Designing a nanobody against a DNA polymerase beta domain protein

This site posed a problem of mixed chemistry: hydrophobic side chains lay beside acidic and basic ones, so a binder had to cover nonpolar surface while accommodating nearby charges. The target was a DNA polymerase beta domain protein region from the Bacteroidota/Chlorobiota group. All structures and binding effects described here were inferred by computation, and none was observed experimentally.

Target sequence: METTQNIANKLSKLKVRLKERYPISSMALFGSYARNEQTDTSDVDIMVEFDGKIGIRFIDLANEIEKALGLKVDLVSKKGIKEQYLNTILSDLIYV

Starting nanobody: EVQLVESGGGLVQPGGSLRLSCTASGMIDKAKFVGWYRQAPGNQRELAATITKRFEEIYADSVKGRFTISRDKNTVYLQMNSLKPEDTAVYYCHLNLGLGYPPENNYWGQGTQVTVSS

Here is the predicted structure of the unmutated complex.
Amino acid sequence: METTQNIANKLSKLKVRLKERYPISSMALFGSYARNEQTDTSDVDIMVEFDGKIGIRFIDLANEIEKALGLKVDLVSKKGIKEQYLNTILSDLIYV
Amino acid sequence: EVQLVESGGGLVQPGGSLRLSCTASGMIDKAKFVGWYRQAPGNQRELAATITKRFEEIYADSVKGRFTISRDKNTVYLQMNSLKPEDTAVYYCHLNLGLGYPPENNYWGQGTQVTVSS
Repeated sequence: METTQNIANKLSKLKVRLKERYPISSMALFGSYARNEQTDTSDVDIMVEFDGKIGIRFIDLANEIEKALGLKVDLVSKKGIKEQYLNTILSDLIYV
Repeated sequence: EVQLVESGGGLVQPGGSLRLSCTASGMIDKAKFVGWYRQAPGNQRELAATITKRFEEIYADSVKGRFTISRDKNTVYLQMNSLKPEDTAVYYCHLNLGLGYPPENNYWGQGTQVTVSS
């Protein structure tokens, strides 16, 4: 089971490489990993903001992060979050 | 075993509409991505539209504004409006549960033919 700090460190390093190919402006953990409540089956919940067009490459990005971490990843864009969930997600963020 | 059952394909005139459905009892709700890929003869399979677990809709540029994806617990839908001959293809339902411990989690339907012709 990965710790929150280990995942955050891996994502921080990964973000540097990803920004070379994807228009990422910010990346943050949320959910169980951000709250240190994760189990062996927990998804790594990641919120991303873009400063350019992503389109269908969002799927490629999600798969690339999942492969790099070796864990299930739930990638969401900040613009794609329904308002009813936004406050909950924003309360837990750990930016990397 | 996960089985994806598509329906709603057919022959339609240019400018017409079709609605595709794909049923995967209880699994649509859990998918990281669920949606539709399409393959025209001689071409590679390409994404048309997909929707995330959190209802984020993702469209290929070629269909954006004309196609609308939606889902419920058991079924994903693709509303296709303003159809063009270029939309002629076999449309495959695709479900991705995300990277899990082995085996991989990609599931495909058998495909449904959409033909747009006058």

Residues are numbered sequentially along each chain, without an antibody numbering scheme. At each step, a script made substitutions in the parent sequence, meaning the best design so far.

Step 1 combined K32G, F33Y and G100A. In the binder's CDR1, Lys32 formed a salt bridge with target Asp43, and Phe33 rested against target Phe58, Ile59 and Ala62; Gly100 in CDR3 had no steady contact. The variant was predicted to bind worse. It could not be placed reliably on the target, leaving the cause unclear.

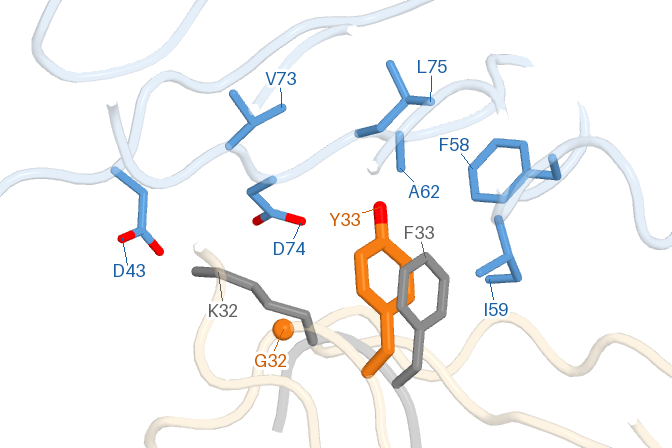
F33Y and K32G near target Asp43, Phe58, Ile59 and Ala62, with old side chains gray, new ones orange and target residues blue. Only one of the repeated predictions is pictured each time, with dashes for its possible hydrogen bonds; the description keeps to bonds found in a majority of the models.

Step 2 tried R54N in CDR2, where arginine touched target Phe30 and Val76 and formed salt bridges with target Asp45 and Asp74. Predicted binding was about the same, and the parent sequence stayed. Asparagine kept the Val76 contact and hydrogen-bonded to Asp74, suggesting that a neutral donor could stand in for the charge.

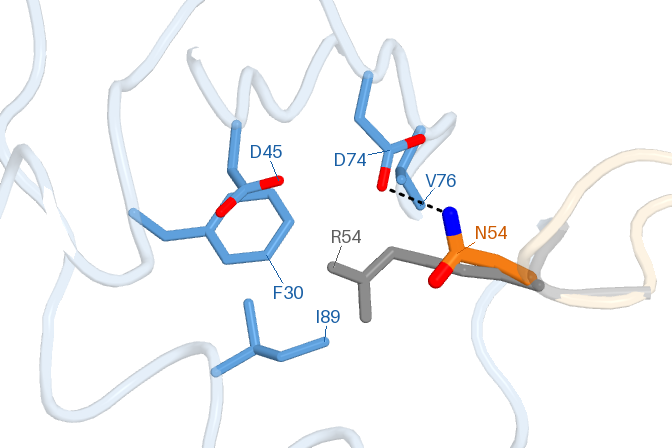
R54N beside target Phe30, Asp45, Asp74 and Val76.

Step 3 made L99I in CDR3. Leucine lay against target Glu66 and Gly70, with its backbone hydrogen-bonded to Glu66. This design was expected to be a stronger binder and became the parent sequence. Isoleucine kept those contacts and added target Leu71 and Lys72, perhaps because branching nearer the backbone suited this loop.

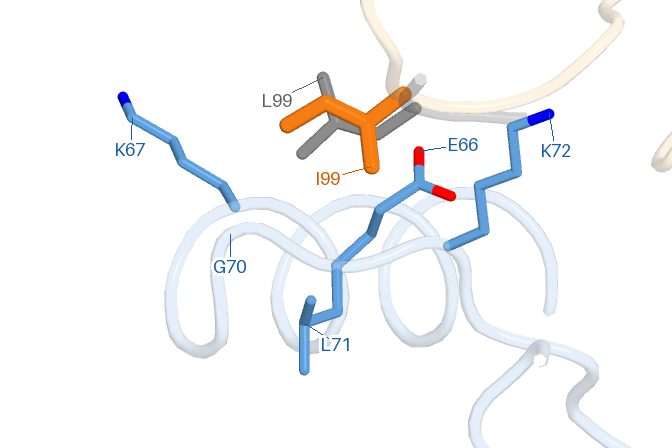
L99I beside target Glu66, Gly70, Leu71 and Lys72.

Step 4 paired R54D with G98L. Binder Arg54 bridged target Asp45 and Asp74, while binder Gly98 grazed target Glu66. Much worse binding was predicted, and no dependable pose emerged. A carboxylate facing two aspartates could be repelled, and leucine could restrict CDR3, but the effects were not separated.

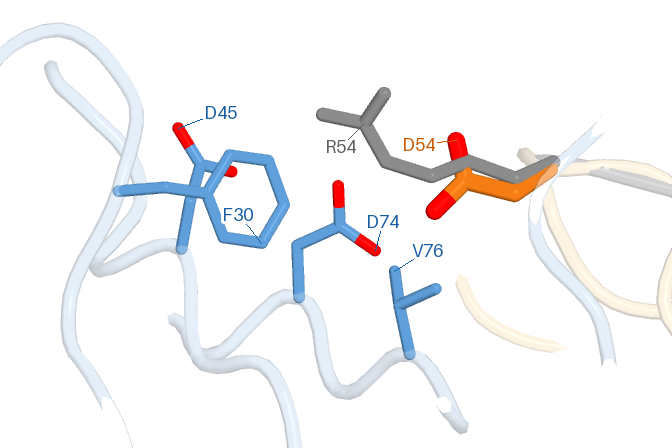
R54D laid onto the earlier design's pose, near target Asp45 and Asp74.

Step 5 introduced E56Q in CDR2. Glutamate touched target Phe58 and hydrogen-bonded to the side chain and backbone of target Ser77. The variant was predicted to bind better, and the substitution was carried forward. Glutamine bonded to the backbones of target Leu75 and Ser77 and rested on Val76 between them. Its amide can donate hydrogen bonds as well as accept them, which probably suited this strand.

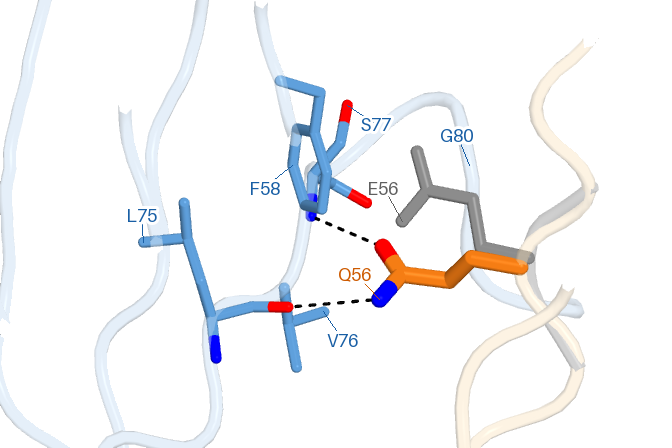
E56Q along target Leu75, Val76 and Ser77.

Step 6 combined K30D, F33Y and G98P. The backbone of binder Lys30 bonded to target Lys72, binder Phe33 covered target Phe58, Ile59 and Ala62, and binder Gly98 brushed target Glu66. The result was expected to be a far weaker binder. The aspartate had no steady partner, the tyrosine kept only Ile59, and the proline met Lys72. Binder Lys32 also lost target Asn63 and Glu66. A hydroxyl on a nonpolar patch or a stiffened CDR3 might have contributed.

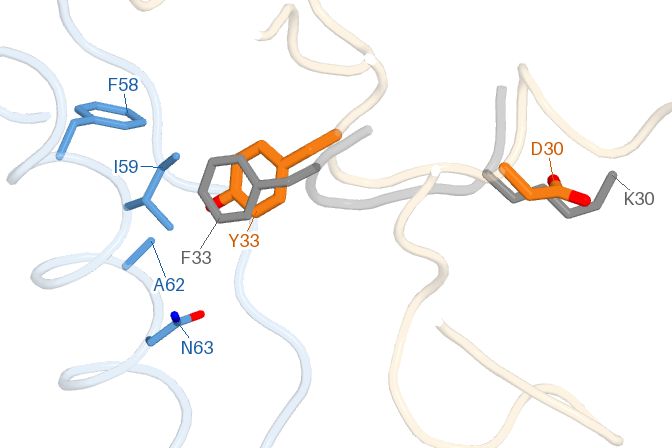
F33Y and K30D, with target Phe58, Ile59, Ala62 and Asn63.

Step 7 brought together F33W, I58L and L97H. Binder Phe33 sat on the same helical patch, binder Ile58 touched target Ile56 and Phe58, and the backbone of binder Leu97 bonded to target Lys72. This variant was predicted to bind far worse. Tryptophan may have been too bulky, but without a credible pose no single substitution could be blamed.

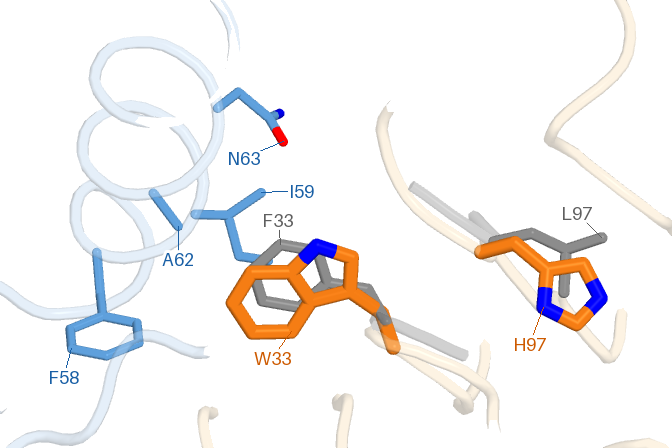
F33W and L97H, with target Phe58, Ile59, Ala62 and Asn63.

Step 8 tested R54Y, replacing the arginine that touched target Phe30 and paired with target Asp45 and Asp74. The prediction hardly moved, so the substitution was not kept. Tyrosine hydrogen-bonded to Asp45 and lay against target Phe30, Asp74, Val76 and Ile81, while binder Lys53 gained a salt bridge to Asp74. These gains plausibly offset the lost arginine bridges.

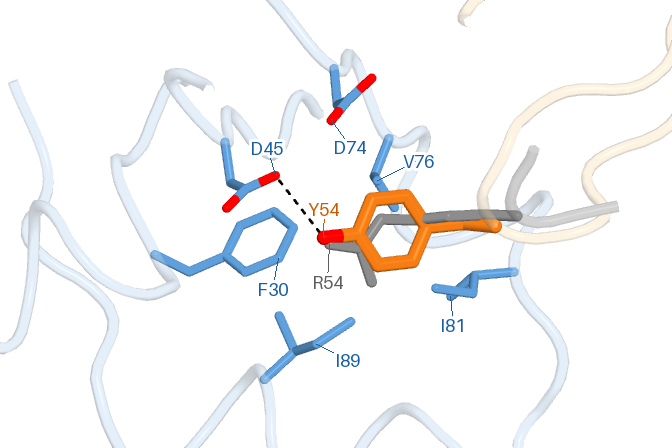
R54Y among target Phe30, Asp45, Asp74, Val76 and Ile81.

Step 9 reversed a CDR2 charge with K53D. The lysine formed a salt bridge with target Asp43, touched target Asp74 and sat near the like charge of target Lys72. A much weaker binder was expected. No reliable pose was found, though repulsion from the target's aspartates was a plausible cause in this sequence.

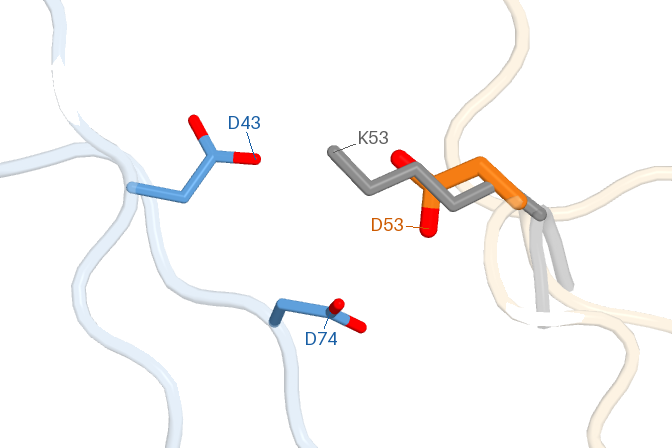
K53D near target Asp43 and Asp74.

Step 10 made R54M, again replacing the arginine that met target Phe30, Asp45 and Asp74. The design was predicted to bind worse. Methionine touched only target Val76. Unlike arginine, asparagine and tyrosine, its side chain cannot donate a hydrogen bond to either aspartate, which may explain the difference.

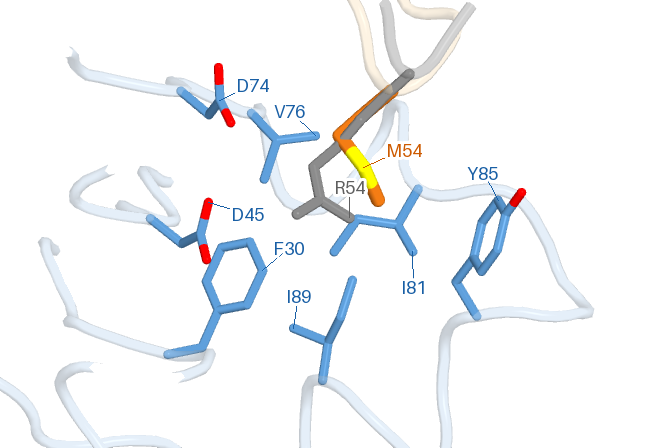
R54M near target Phe30, Asp45, Asp74 and Val76.

Step 11 joined D29E to R54Y. Binder Asp29 had no steady contact, and binder Arg54 held its two salt bridges. Expected binding was essentially unchanged, and the parent sequence remained. The glutamate found no partner and the tyrosine again bonded to target Asp45, much as in step 8.

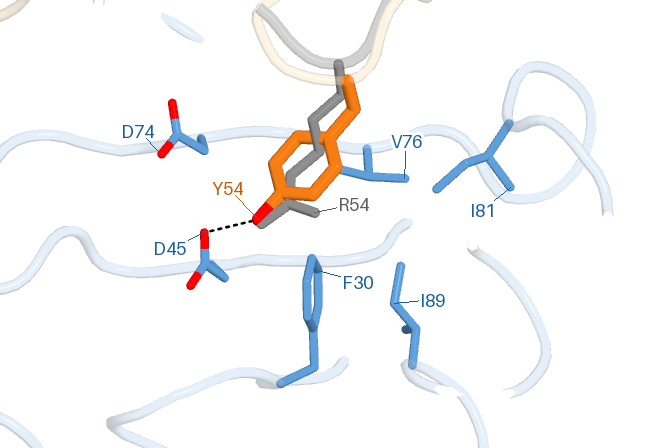
R54Y with target Phe30, Asp45, Asp74 and Val76.

Step 12 changed three neighbours through K53D, R54Y and F55Y. Binder Lys53 paired with target Asp43, binder Arg54 with target Asp45 and Asp74, and binder Phe55 had no steady contact in this parent sequence. The combination was predicted to bind better, and all three were kept. Binder Tyr54 spread across target Phe30, Asp74, Val76, Tyr85 and Ile89, and binder Tyr55 reached target Lys82 and Tyr85. Binder Asp53 sat near the like charges of Asp43 and Asp74. The broader aromatic packing may have outweighed that repulsion, showing how a substitution that was costly alone could be tolerated with different neighbours.

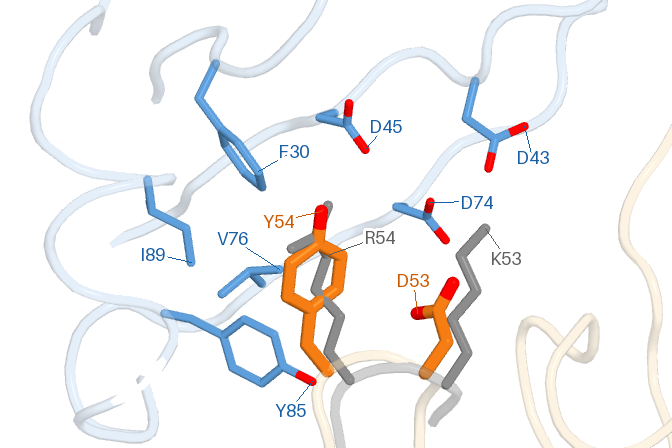
R54Y and K53D near target Phe30, Asp43, Asp74, Tyr85 and Ile89.

Step 13 placed L97R in CDR3, where the leucine backbone bonded to target Lys72. Weaker binding was expected. Arginine lost that bond and only grazed Lys72, possibly because two positive side chains kept apart.

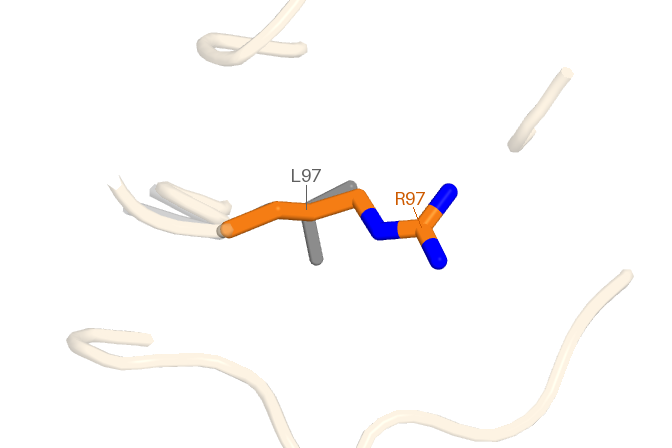
L97R, with no target residue close enough to be drawn.

Step 14 combined D53A and Y55D. Binder Asp53 lay near target Asp43 and Asp74, and binder Tyr55 rested on target Lys82 and Tyr85. Expected to be a stronger binder, this design became the parent sequence. Alanine made only glancing contacts, while the new aspartate hydrogen-bonded to Tyr85 and, through its backbone, to Lys82. Binder Tyr54 gained a bond to target Asp45, and binder Glu57 a salt bridge to Lys82. Both relief of repulsion and the added polar contacts may have helped.

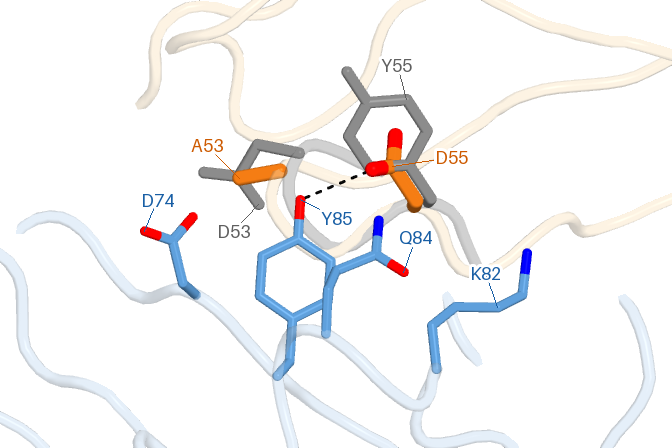
Y55D and D53A with target Asp74, Lys82, Gln84 and Tyr85.

Step 15 tried D55F, replacing the aspartate bonded to target Lys82 and Tyr85 with the starting residue. Binding was predicted to be worse. Phenylalanine touched Lys82 but made neither hydrogen bond, suggesting that those bonds mattered more than a ring here.

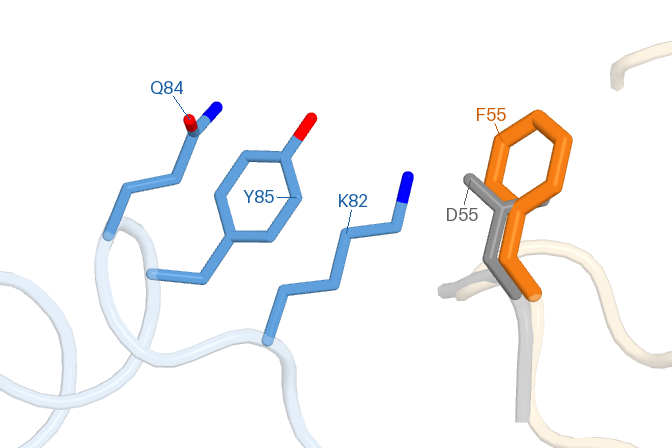
D55F beside target Lys82, Gln84 and Tyr85.

Step 16 made G100L at a CDR3 glycine with no steady contact. The variant was predicted to bind about as well and was not adopted. Leucine reached target Gly70 and Leu71, but CDR2 lost its packing against target Gly80 and Ile89 and its backbone bond to target Lys82, perhaps cancelling the gain.

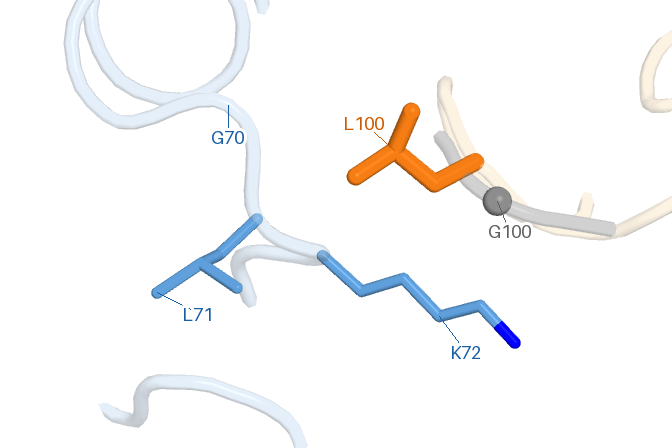
G100L near target Gly70, Leu71 and Lys72.

Step 17 paired T52P with Q56I. Binder Thr52 brushed target Phe58, while binder Gln56 touched target Val76 and bonded to the backbones of target Ser77 and Gly80. Far worse binding was predicted. Proline rested on Phe58, isoleucine contacted only Gly80, and binder Tyr54 lost target Asp45 and Ile89. CDR2 appeared to have shifted, which could reflect the missing amide, the rigid proline or both.

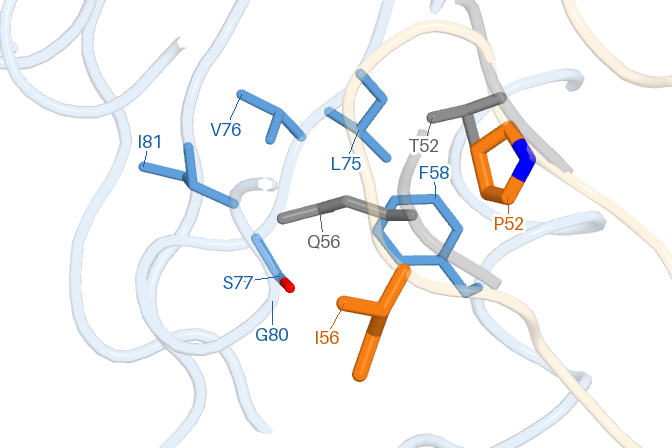
Q56I and T52P near target Phe58, Val76, Ser77 and Gly80.

The best design overall came from step 14. It carried K53A, R54Y, F55D, E56Q and L99I and was predicted to bind far better than the starting nanobody, with a confidently modelled interface.

Final sequence: EVQLVESGGGLVQPGGSLRLSCTASGMIDKAKFVGWYRQAPGNQRELAATITAYDQEIYADSVKGRFTISRDKNTVYLQMNSLKPEDTAVYYCHLNLGIGYPPENNYWGQGTQVTVSS

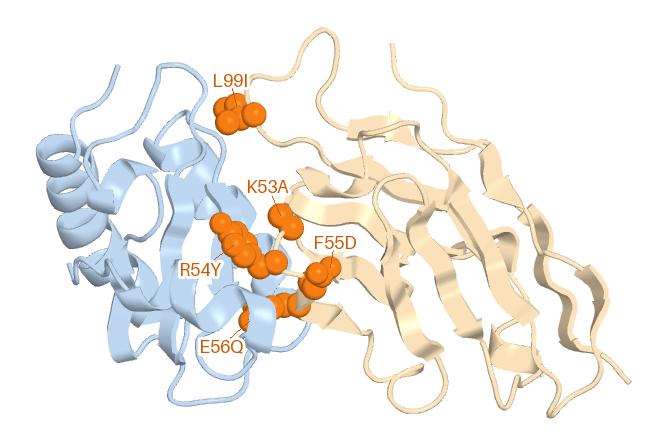
The whole final complex, with the target pale blue, the binder pale orange and side chains that differ from the start as orange spheres.

The predictions favored a binder with hydrophobic cover for the target helix bearing Ile56, Phe58 and Ile59, supplied by its own Phe33, Leu47, Thr50 and Ile58. In CDR2, they favored a hydrogen-bond donor at position 54 facing the target's aspartates, with tyrosine also offering broad packing, alongside aspartate at 55 for target Tyr85 and glutamine at 56 for the target backbone. Small, neutral alanine suited position 53 in that setting. In CDR3, they favored isoleucine over leucine at 99 and an intact backbone bond from 97 to target Lys72. They argued against methionine at 54, phenylalanine in place of aspartate at 55, arginine at 97, and an uncompensated negative charge facing the target's aspartates. Larger rings at 33 and prolines at 52 or 98 also merited caution, although these appeared only in combination with other substitutions.